# Fitting a Nanobody to a VPS37 C-terminal Domain Protein

The target is a VPS37 C-terminal domain-containing protein from the ragweed *Ambrosia artemisiifolia*, and the chain used here may be one domain of it. VPS37 proteins are subunits of ESCRT-I, a complex that helps sort membrane proteins for degradation.

Target sequence: MIIRTSELASAQEKLNDLTKQKAEILKSYSPGSLLHKLQESMDKTDEESETLHQQLLDKEIDLATFVQRYKKLRVVYHKRALTHLAAKTSVVG

The site lies mostly on helices. One stretch offers Glu50, His53 and Leu56. After a loop containing Lys59, a second offers Leu63, Phe66, Val67, Tyr70, Lys71, Arg74, Val75, His78, Lys79 and Leu82. It is a mixed surface, with greasy and aromatic patches set among basic side chains and a lone acid, Glu50.

The binder is a nanobody, a single antibody domain that makes most of its contacts through three loops, CDR1 to CDR3. Its residues are numbered sequentially along the chain.

Starting nanobody: QVQLVESGGGLVQAGGSLRLSCAASGSISDYFITGWYRQAPGKQRELVAAIFDHGLTAYADSVKGRFTLSRDNAKNTVYLQMNSLKPEDTAVYYCNVEDEGDYWGQGTQVTVSS

A model of the two together, with the target as the first chain:
Amino acid sequence: MIIRTSELASAQEKLNDLTKQKAEILKSYSPGSLLHKLQESMDKTDEESETLHQQLLDKEIDLATFVQRYKKLRVVYHKRALTHLAAKTSVVG
Amino acid sequence: QVQLVESGGGLVQAGGSLRLSCAASGSISDYFITGWYRQAPGKQRELVAAIFDHGLTAYADSVKGRFTLSRDNAKNTVYLQMNSLKPEDTAVYYCNVEDEGDYWGQGTQVTVSS
């Protein structure tokens, strides 16, 4: 069985392309990238918490609504903070 | 699973004080969030006060300046100091804890006589 030189070159080029695509995907899921995404999510949740608190102060929402929504945001924040801490300690190795 | 033990209710004269406790046990985080609610006979349960993970407190207008929340993380306990009590504060007081689930105590009766 003989593989022609042009077919081998084409297969090598496709392998190189797939390898680059794999590396880019793995980079987006790297520990450092995931840690950054977790931090961004925590920051967004803090911003939503502050916005909700300002709405209470401006009397745009009542106390019961504020407490119900705000506590859910704080639970989410802490779940992500624990995950962030666990991921951070995992990359120190 | 979180279990809540409320205590500190009772009968008190108007102008008096009571201190309610809500002790949480079981699998609870250091960041648990506590609310106090009350329900008078024939009325809907209403939020009285809440304390959040980072120490922010919020109070119903009817109790501001008279009620104070505090937290003892070493004991996983939240306290509601109730001063200058009025007959309209008479109710069953419930603590609520949010920590990966929504948990409620059985309630403690507060009765304020005139």
């Amino acid at each position: 069985m003989i593989i022609r030189t042009s077919e081998l070159a084409s297969a090598q080029e496709k392998l190189n392309d797939l390898t680059k695509q794999k590396a880019e995907i793995l980079k987006s899921y790297s520990p450092g990238s995931l840690l950054h995404k977790l931090q961004e999510s925590m920051d967004k949740t803090d911003e939503e918490s502050e916005t909700l608190h300002q709405q209470l102060l401006d009397k745009e929402i009542d106390l019961a609504t504020f407490v119900q929504r705000y506590k859910k945001l704080r639970v989410v924040y802490h779940k992500r903070a624990l995950t962030h801490l666990a991921a951070k300690t995992s990359v120190v190795g | 699973q979180v279990q809540l033990v409320e205590s500190g209710g009772g009968l008190v004269q108007a102008g008096g004080s009571l201190r309610l406790s809500c002790a949480a046990s079981g699998s609870i985080s250091d960041y648990f969030i506590t609310g106090w609610y009350r329900q008078a006979p024939g009325k809907q349960r209403e939020l009285v006060a809440a304390i959040f993970d980072h120490g922010l407190t919020a109070y119903a207008d009817s109790v501001k300046g008279r009620f104070t929340l505090s937290r003892d993380n070493a004991k996983n306990t939240v306290y509601l100091q109730m001063n200058s009590l009025k007959p309209e504060d008479t109710a069953v007081y419930y603590c609520n804890v949010e920590d990966e689930g929504d948990y409620w105590g059985q309630g403690t009766q507060v009765t304020v006589s005139s």

In the starting complex, Phe52 in CDR2 lies against the target's Phe66, Val67, Tyr70 and Lys71, while CDR1 and CDR3 reach toward the basic end of the site. Everything said here about binding comes from a model that predicts structures, not from an experiment. Each variant is compared with the running best, which at first is the starting design.

## 1. Y31W and D53P

The first variant changes two loops. In CDR1, Tyr31 packs against the target's His78, and Y31W enlarges that aromatic side chain. In CDR2, Asp53 forms a salt bridge with Arg74 and a hydrogen bond to His78, and D53P replaces it with an uncharged, rigid residue.

The variant scores far below the running best, so the starting design is kept. The model finds no reliable placement for it, leaving no new contacts to interpret. The bulk of tryptophan or the rigidity of proline may be at fault, but the pair cannot be separated.

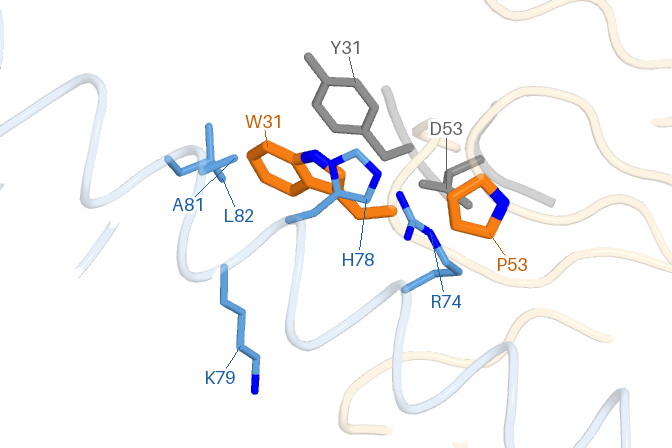
Y31W and D53P laid onto the earlier design's pose, with old side chains in gray, new ones in orange and target residues, including Arg74 and His78, in blue. Throughout, dashed lines are the polar contacts of just the one model drawn; the description keeps to bonds found in a majority of the models.

## 2. Y31L and F52Y

Here Y31L exchanges the aromatic ring facing His78 for a smaller, aliphatic side chain. F52Y adds a hydroxyl group to the ring that rests on the target's Phe66, Val67, Tyr70 and Lys71.

This variant also scores far below the running best, and the starting design stays in place. Its predicted pose is too uncertain to show where either new residue goes. One possible reason is that the added hydroxyl is poorly suited to a largely apolar contact, though Y31L may contribute as much.

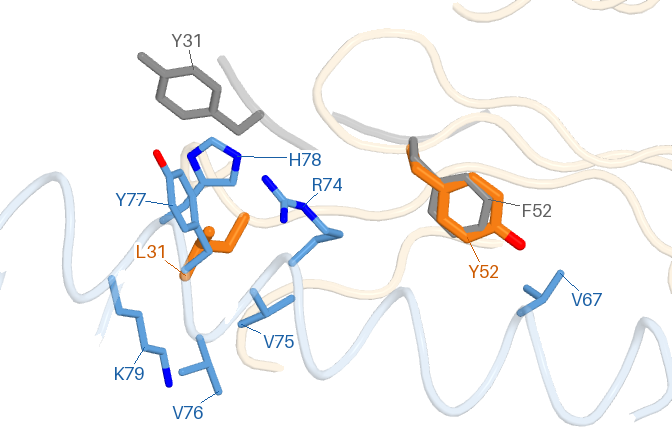
Y31L and F52Y laid onto the earlier design's pose, near the target's Val67, Arg74 and His78.

## 3. D53S and Y59R

D53S removes the negative charge that pairs with Arg74, leaving a small polar side chain. Y59R, at the end of CDR2, puts a long basic residue where tyrosine only grazes the target's Leu63.

The variant scores level with the running best, and the starting design is carried forward. Ser53 has no lasting contact with the target, and Arg59 still only brushes Leu63. Elsewhere, the binder's Tyr31 gains Val75, Ile33 trades Arg74 for Val67, Leu56 gains Phe66, and Ala50 loses Val67. These added apolar contacts may offset the lost salt bridge.

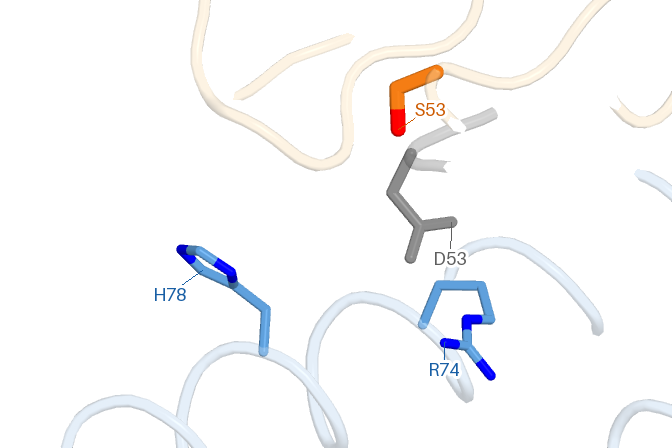
D53S in CDR2, with the target's Arg74 and His78.

## 4. F52G and N96D

F52G deletes the whole side chain that covers Phe66, Val67, Tyr70 and Lys71. In CDR3, N96D gives a negative charge to a residue that lightly touches Lys71.

The variant scores below the running best, which remains the starting design. The model offers no dependable view of either new residue. Glycine has no side chain with which to replace the phenylalanine's apolar contacts, a likely cost that an acid near Lys71 does not visibly repay.

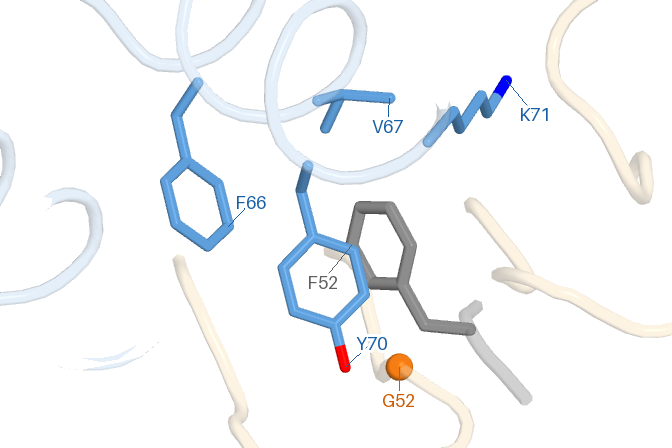
F52G in CDR2, with the target's Phe66, Val67, Tyr70 and Lys71.

## 5. F52Y and L56F

F52Y returns with a different partner. The binder's Leu56, also in CDR2, packs on the target's His53 and Tyr70, and L56F gives it a larger, aromatic side chain.

The result scores far below the running best, and the starting design again goes forward. With no trustworthy pose, the new contacts are unknown. Both mutations add size to neighboring parts of one loop, so crowding is a reasonable suspicion, but the variant does not show which of them matters more.

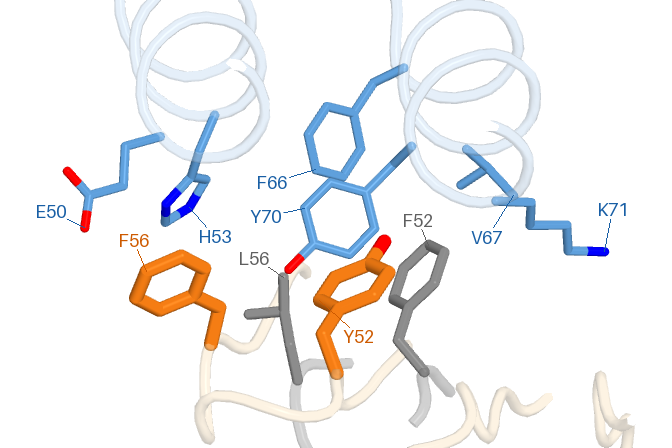
F52Y and L56F in CDR2, with the target's His53, Phe66, Val67 and Tyr70.

## 6. A50W and N96W

This variant brings in two tryptophans. Ala50, at the start of CDR2, packs on the target's Val67, and Asn96 in CDR3 makes a slight contact with Lys71.

It scores far below the running best, leaving the starting design in place. The model cannot position the new side chains with confidence. Tryptophan is much larger than either alanine or asparagine, so there may be too little room for one or both.

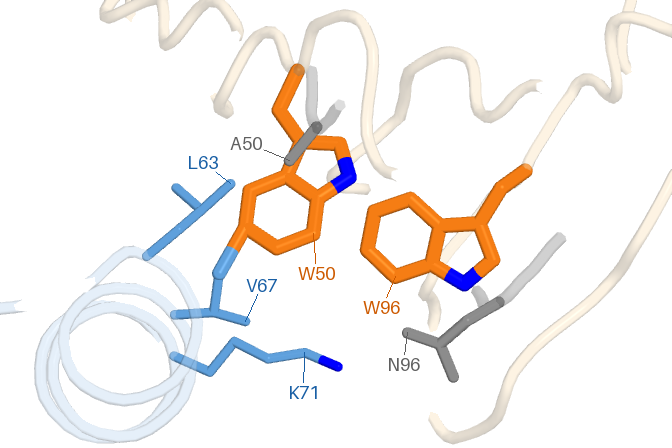
A50W and N96W, with the target's Leu63, Val67 and Lys71.

## 7. F32W and E100W

Two more tryptophans are placed at different positions. Phe32 in CDR1 has no lasting contact with the target. Glu100 in CDR3 packs on Lys79.

The variant scores above the running best and takes its place. The pose shifts. Trp32 now packs on Lys71, Arg74, Val75 and His78, with a hydrogen bond to His78, while Trp100 covers Val75, His78, Lys79 and Leu82. The binder's Ile33 exchanges Lys71 and Arg74 for Tyr70, Asp53 gains a hydrogen bond to Tyr70, Leu56 reaches Phe66, and Tyr31 gives up His78. Broad aromatic side chains probably suit this mixture of apolar and basic residues, though the two mutations are not tested apart.

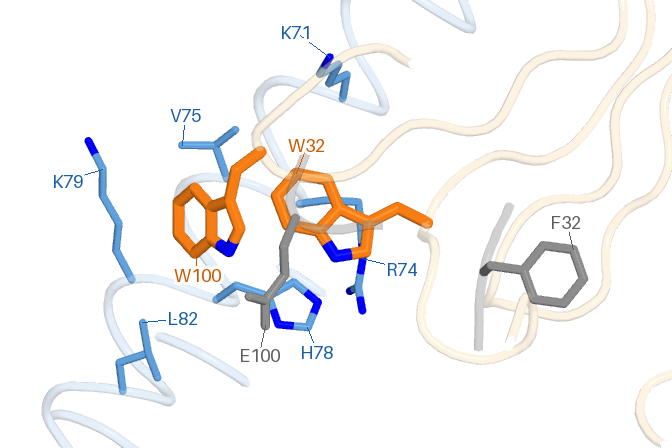
F32W and E100W, with the old binder laid onto the new pose, around the target's Lys71, Arg74, His78, Lys79 and Leu82.

## 8. D53E and L56E

Asp53 now makes a hydrogen bond to Tyr70 and a salt bridge with Arg74. D53E keeps the charge but lengthens the side chain. The binder's Leu56 packs on His53 and Phe66, and L56E replaces it with an acid.

This variant scores far below the running best, so the double-tryptophan design is retained. No firm pose emerges. A negative charge at position 56 may be unwelcome on a stretch of target that includes Glu50, but the longer acid at 53 could also contribute.

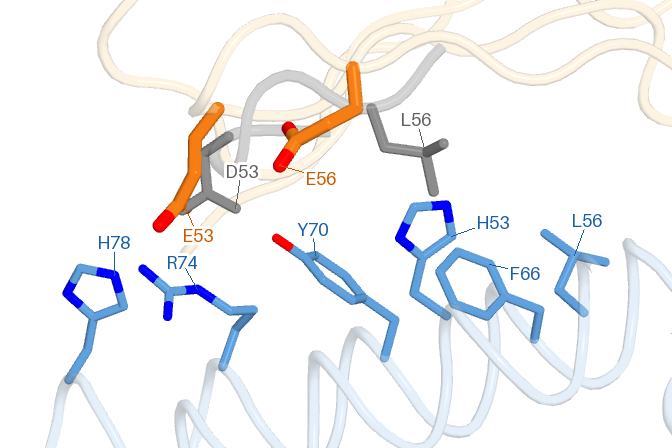
D53E and L56E laid onto the earlier design's pose, with the target's His53, Phe66, Tyr70 and Arg74.

## 9. L56R and E98Y

Position 56 changes again, this time to a basic residue in place of the leucine on His53 and Phe66. In CDR3, E98Y replaces an acid that forms a salt bridge with Lys71 with an aromatic residue.

The variant scores above the running best and becomes the new one. Arg56 forms a salt bridge with the target's Glu50 and still packs on His53, while Tyr98 packs on Lys71. Ile33 regains Lys71, Trp32 lets go of it, and the hydrogen bond from Asp99's backbone to Lys71 disappears. The opposite charges of Arg56 and Glu50 offer a likely reason for the gain, although E98Y may share in it.

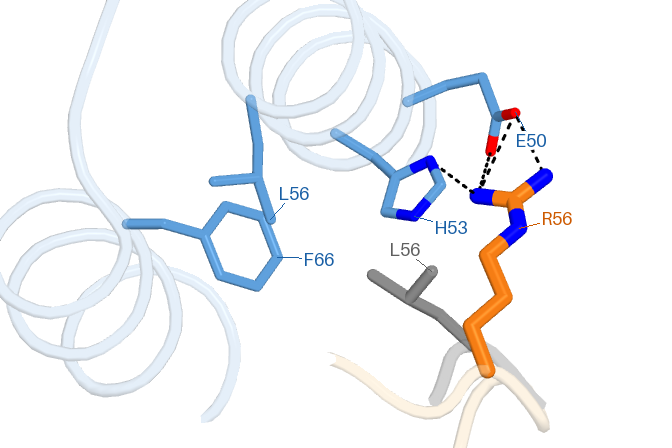
L56R in CDR2, with the target's Glu50, His53, Leu56 and Phe66.

## 10. H54N and A58L

Both mutations lie in CDR2. His54 lightly touches the target's His53 and Tyr70, and H54N makes it smaller. Ala58 grazes Leu56 and Leu63 of the target, and A58L extends its apolar side chain.

The variant scores above the running best and replaces it. Asn54 makes only light contact, now with Glu50 and Tyr70. Leu58 packs on His53, Leu63 and Phe66. The larger apolar surface at 58 is the more visible change and may explain the gain, but H54N is not isolated.

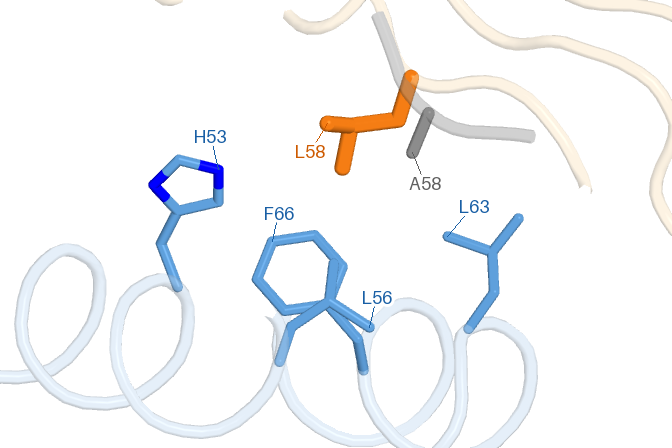
A58L in CDR2, with the target's His53, Leu56, Leu63 and Phe66.

## 11. D53S and Y98R

D53S returns in the new setting, where Asp53 bonds to Tyr70 and pairs with Arg74. Y98R replaces the tyrosine on Lys71 with a basic residue.

The variant scores far below the running best, and the design with Asn54 and Leu58 is kept. The predicted pose is unreliable. Arg98 would bring positive charge toward Lys71, so repulsion is a plausible cause, with the loss of Asp53 as another candidate.

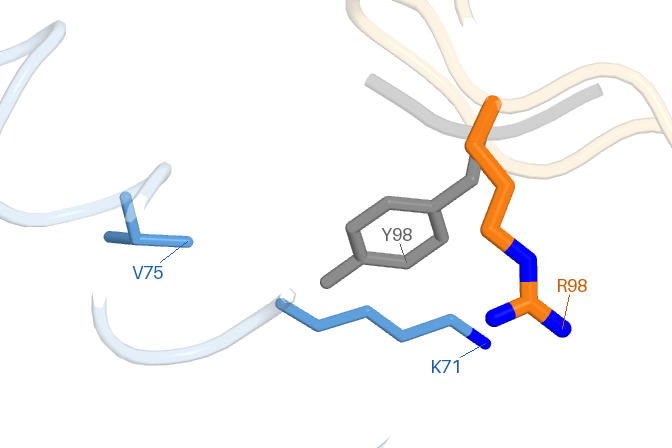
Y98R laid onto the earlier design's pose, with the target's Lys71 and Val75.

## 12. W32H and Y59M

Trp32 packs on Arg74, Val75 and His78 and hydrogen-bonds to His78. W32H substitutes a smaller aromatic residue. Y59M changes the residue that just reaches Leu63.

The variant scores far below the running best, which is unchanged. Neither His32 nor Met59 keeps a lasting contact with the target. Tyr31 packs on His78, Asn96 hydrogen-bonds to Lys71, and Tyr98 gains Val75, yet these additions do not make up the difference. The loss of tryptophan's large contact surface is the likelier reason, since Tyr59 contributed little contact.

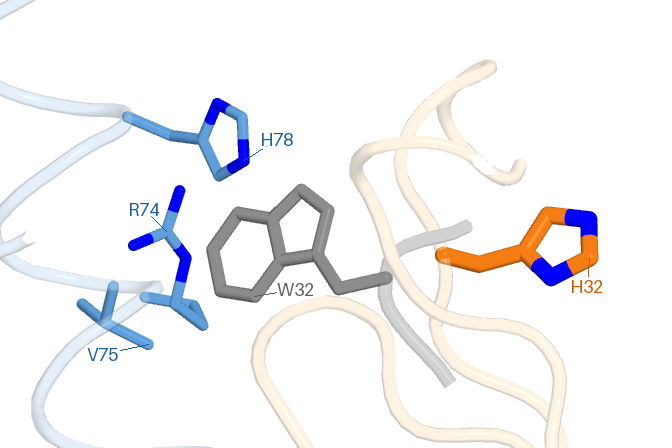
W32H in CDR1, with the target's Arg74, Val75 and His78.

## 13. N54Y and R56Y

N54Y enlarges a residue that lightly touches Glu50 and Tyr70. R56Y removes the positive charge paired with Glu50 from a side chain that also packs on His53.

It scores far below the running best, so the previous design continues. The model does not settle the new tyrosines into a credible pose. Tyrosine cannot replace arginine's charge opposite Glu50, which may account for part of the drop; the added bulk at 54 may account for the rest.

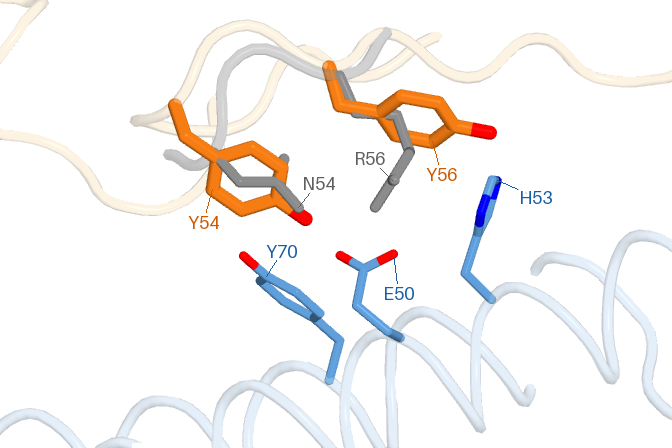
N54Y and R56Y laid onto the earlier design's pose, with the target's Glu50, His53 and Tyr70.

## 14. W32N and I33D

Two neighbors in CDR1 become polar. W32N replaces the tryptophan on Arg74, Val75 and His78, and I33D puts an acid where isoleucine packs on Tyr70 and Lys71.

The variant scores far below the running best, which holds its place. Its pose cannot be read with confidence. Both mutations give up apolar surface, and that shared loss is a reasonable explanation, without showing which position counts more.

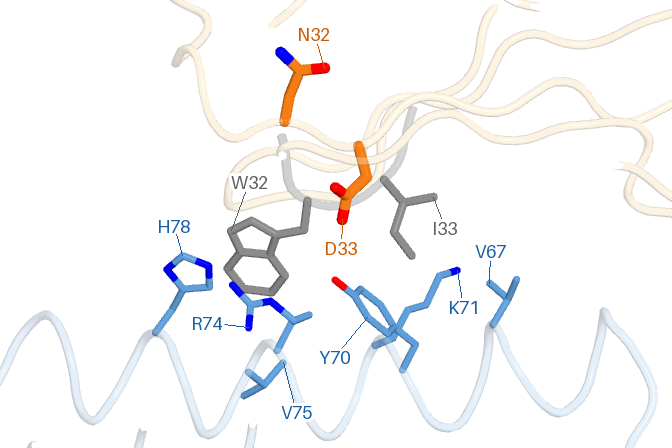
W32N and I33D laid onto the earlier design's pose, with the target's Tyr70, Lys71, Arg74 and His78.

## 15. W32T and D53Q

W32T shrinks the same tryptophan to a small polar residue. D53Q keeps a polar side chain at 53 but removes the charge that pairs with Arg74.

Once more the variant scores far below the running best, and nothing is carried over. The prediction gives no secure placement for Thr32 or Gln53. Threonine is too small to cover the surface tryptophan does, and glutamine cannot form the salt bridge; either loss could contribute.

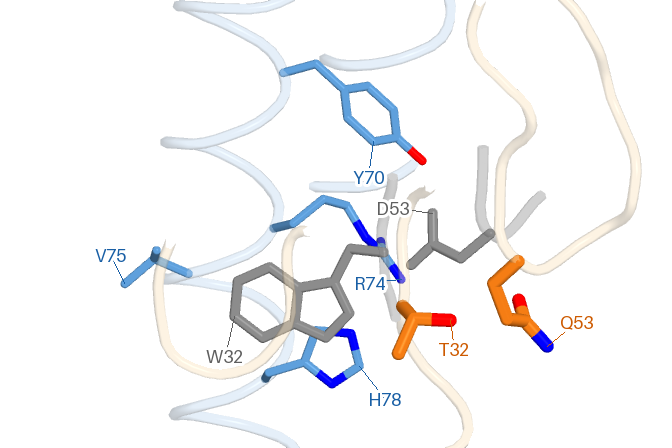
W32T and D53Q laid onto the earlier design's pose, with the target's Tyr70, Arg74, Val75 and His78.

## 16. Y98L and D102L

Both mutations place leucine in CDR3. Tyr98 packs on Lys71, and Asp102 lies close enough to touch the same lysine lightly.

The variant scores far below the running best, so the design from section 10 stands. The binder adopts a different pose, in which Leu98 packs on Tyr70 and Leu102 on Val67. Those apolar contacts evidently do not compensate in the prediction. Losing Asp102's negative charge near Lys71 may matter, but the change of pose prevents a firm assignment.

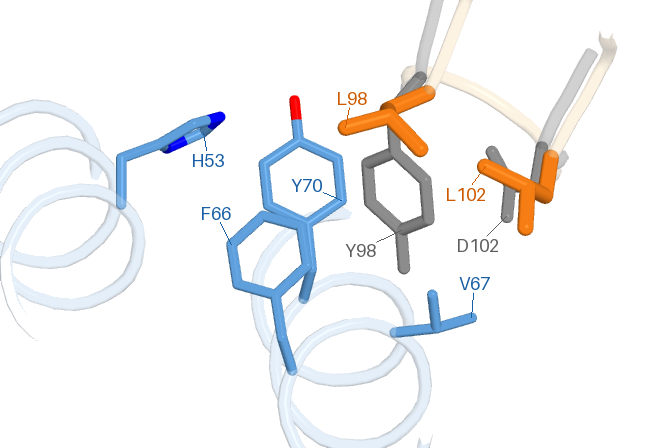
Y98L and D102L, with the old binder laid onto the new pose, near the target's Phe66, Val67 and Tyr70.

## The final design

The best design overall is the variant from section 10, which combines F32W, E100W, L56R, E98Y, H54N and A58L. It scores far above the starting nanobody, and its predicted interface is held with moderate confidence.

Final nanobody: QVQLVESGGGLVQAGGSLRLSCAASGSISDYWITGWYRQAPGKQRELVAAIFDNGRTLYADSVKGRFTLSRDNAKNTVYLQMNSLKPEDTAVYYCNVYDWGDYWGQGTQVTVSS

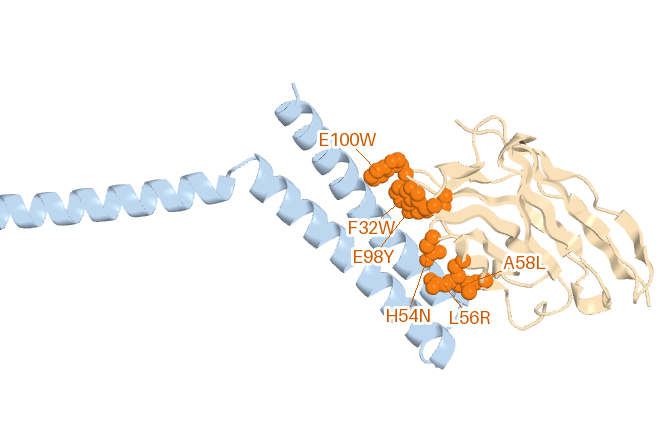
The whole final complex, with the target in pale blue, the binder in pale orange and the side chains that differ from the start as orange spheres.

## What this target wants from a binder

The predictions favor broad aromatic residues over the basic end of the site. Trp32 covers Arg74, Val75 and His78, and Trp100 covers His78, Lys79 and Leu82. Histidine, asparagine and threonine at 32 all score far lower, though always alongside another mutation. Trp100 is never varied after it arrives, so its own share is unknown.

In CDR2, Phe52 appears best left alone on Phe66, Val67 and Tyr70, since tyrosine and glycine score lower in every pairing tried. Position 56 favors a basic residue facing Glu50; glutamate, phenylalanine and tyrosine all fare worse in their combinations. Position 58 seems to want a larger apolar side chain against His53, Leu63 and Phe66.

Asp53 is a sensible residue to keep for Arg74 and Tyr70, but with less certainty: serine is tolerated in the starting design, yet appears in a much weaker variant later. At 98, tyrosine on Lys71 is preferred to arginine or leucine, again with companion mutations present. Ile33 supplies apolar contact to Tyr70 and Lys71, and its only replacement, aspartate, belongs to a poor pair.

The patterns to avoid are extra positive charge near Lys71, negative charge near Glu50, small polar residues in place of Trp32, and tryptophan at 50 and 96 together. Aromatic bulk helps only where the surface has room for it.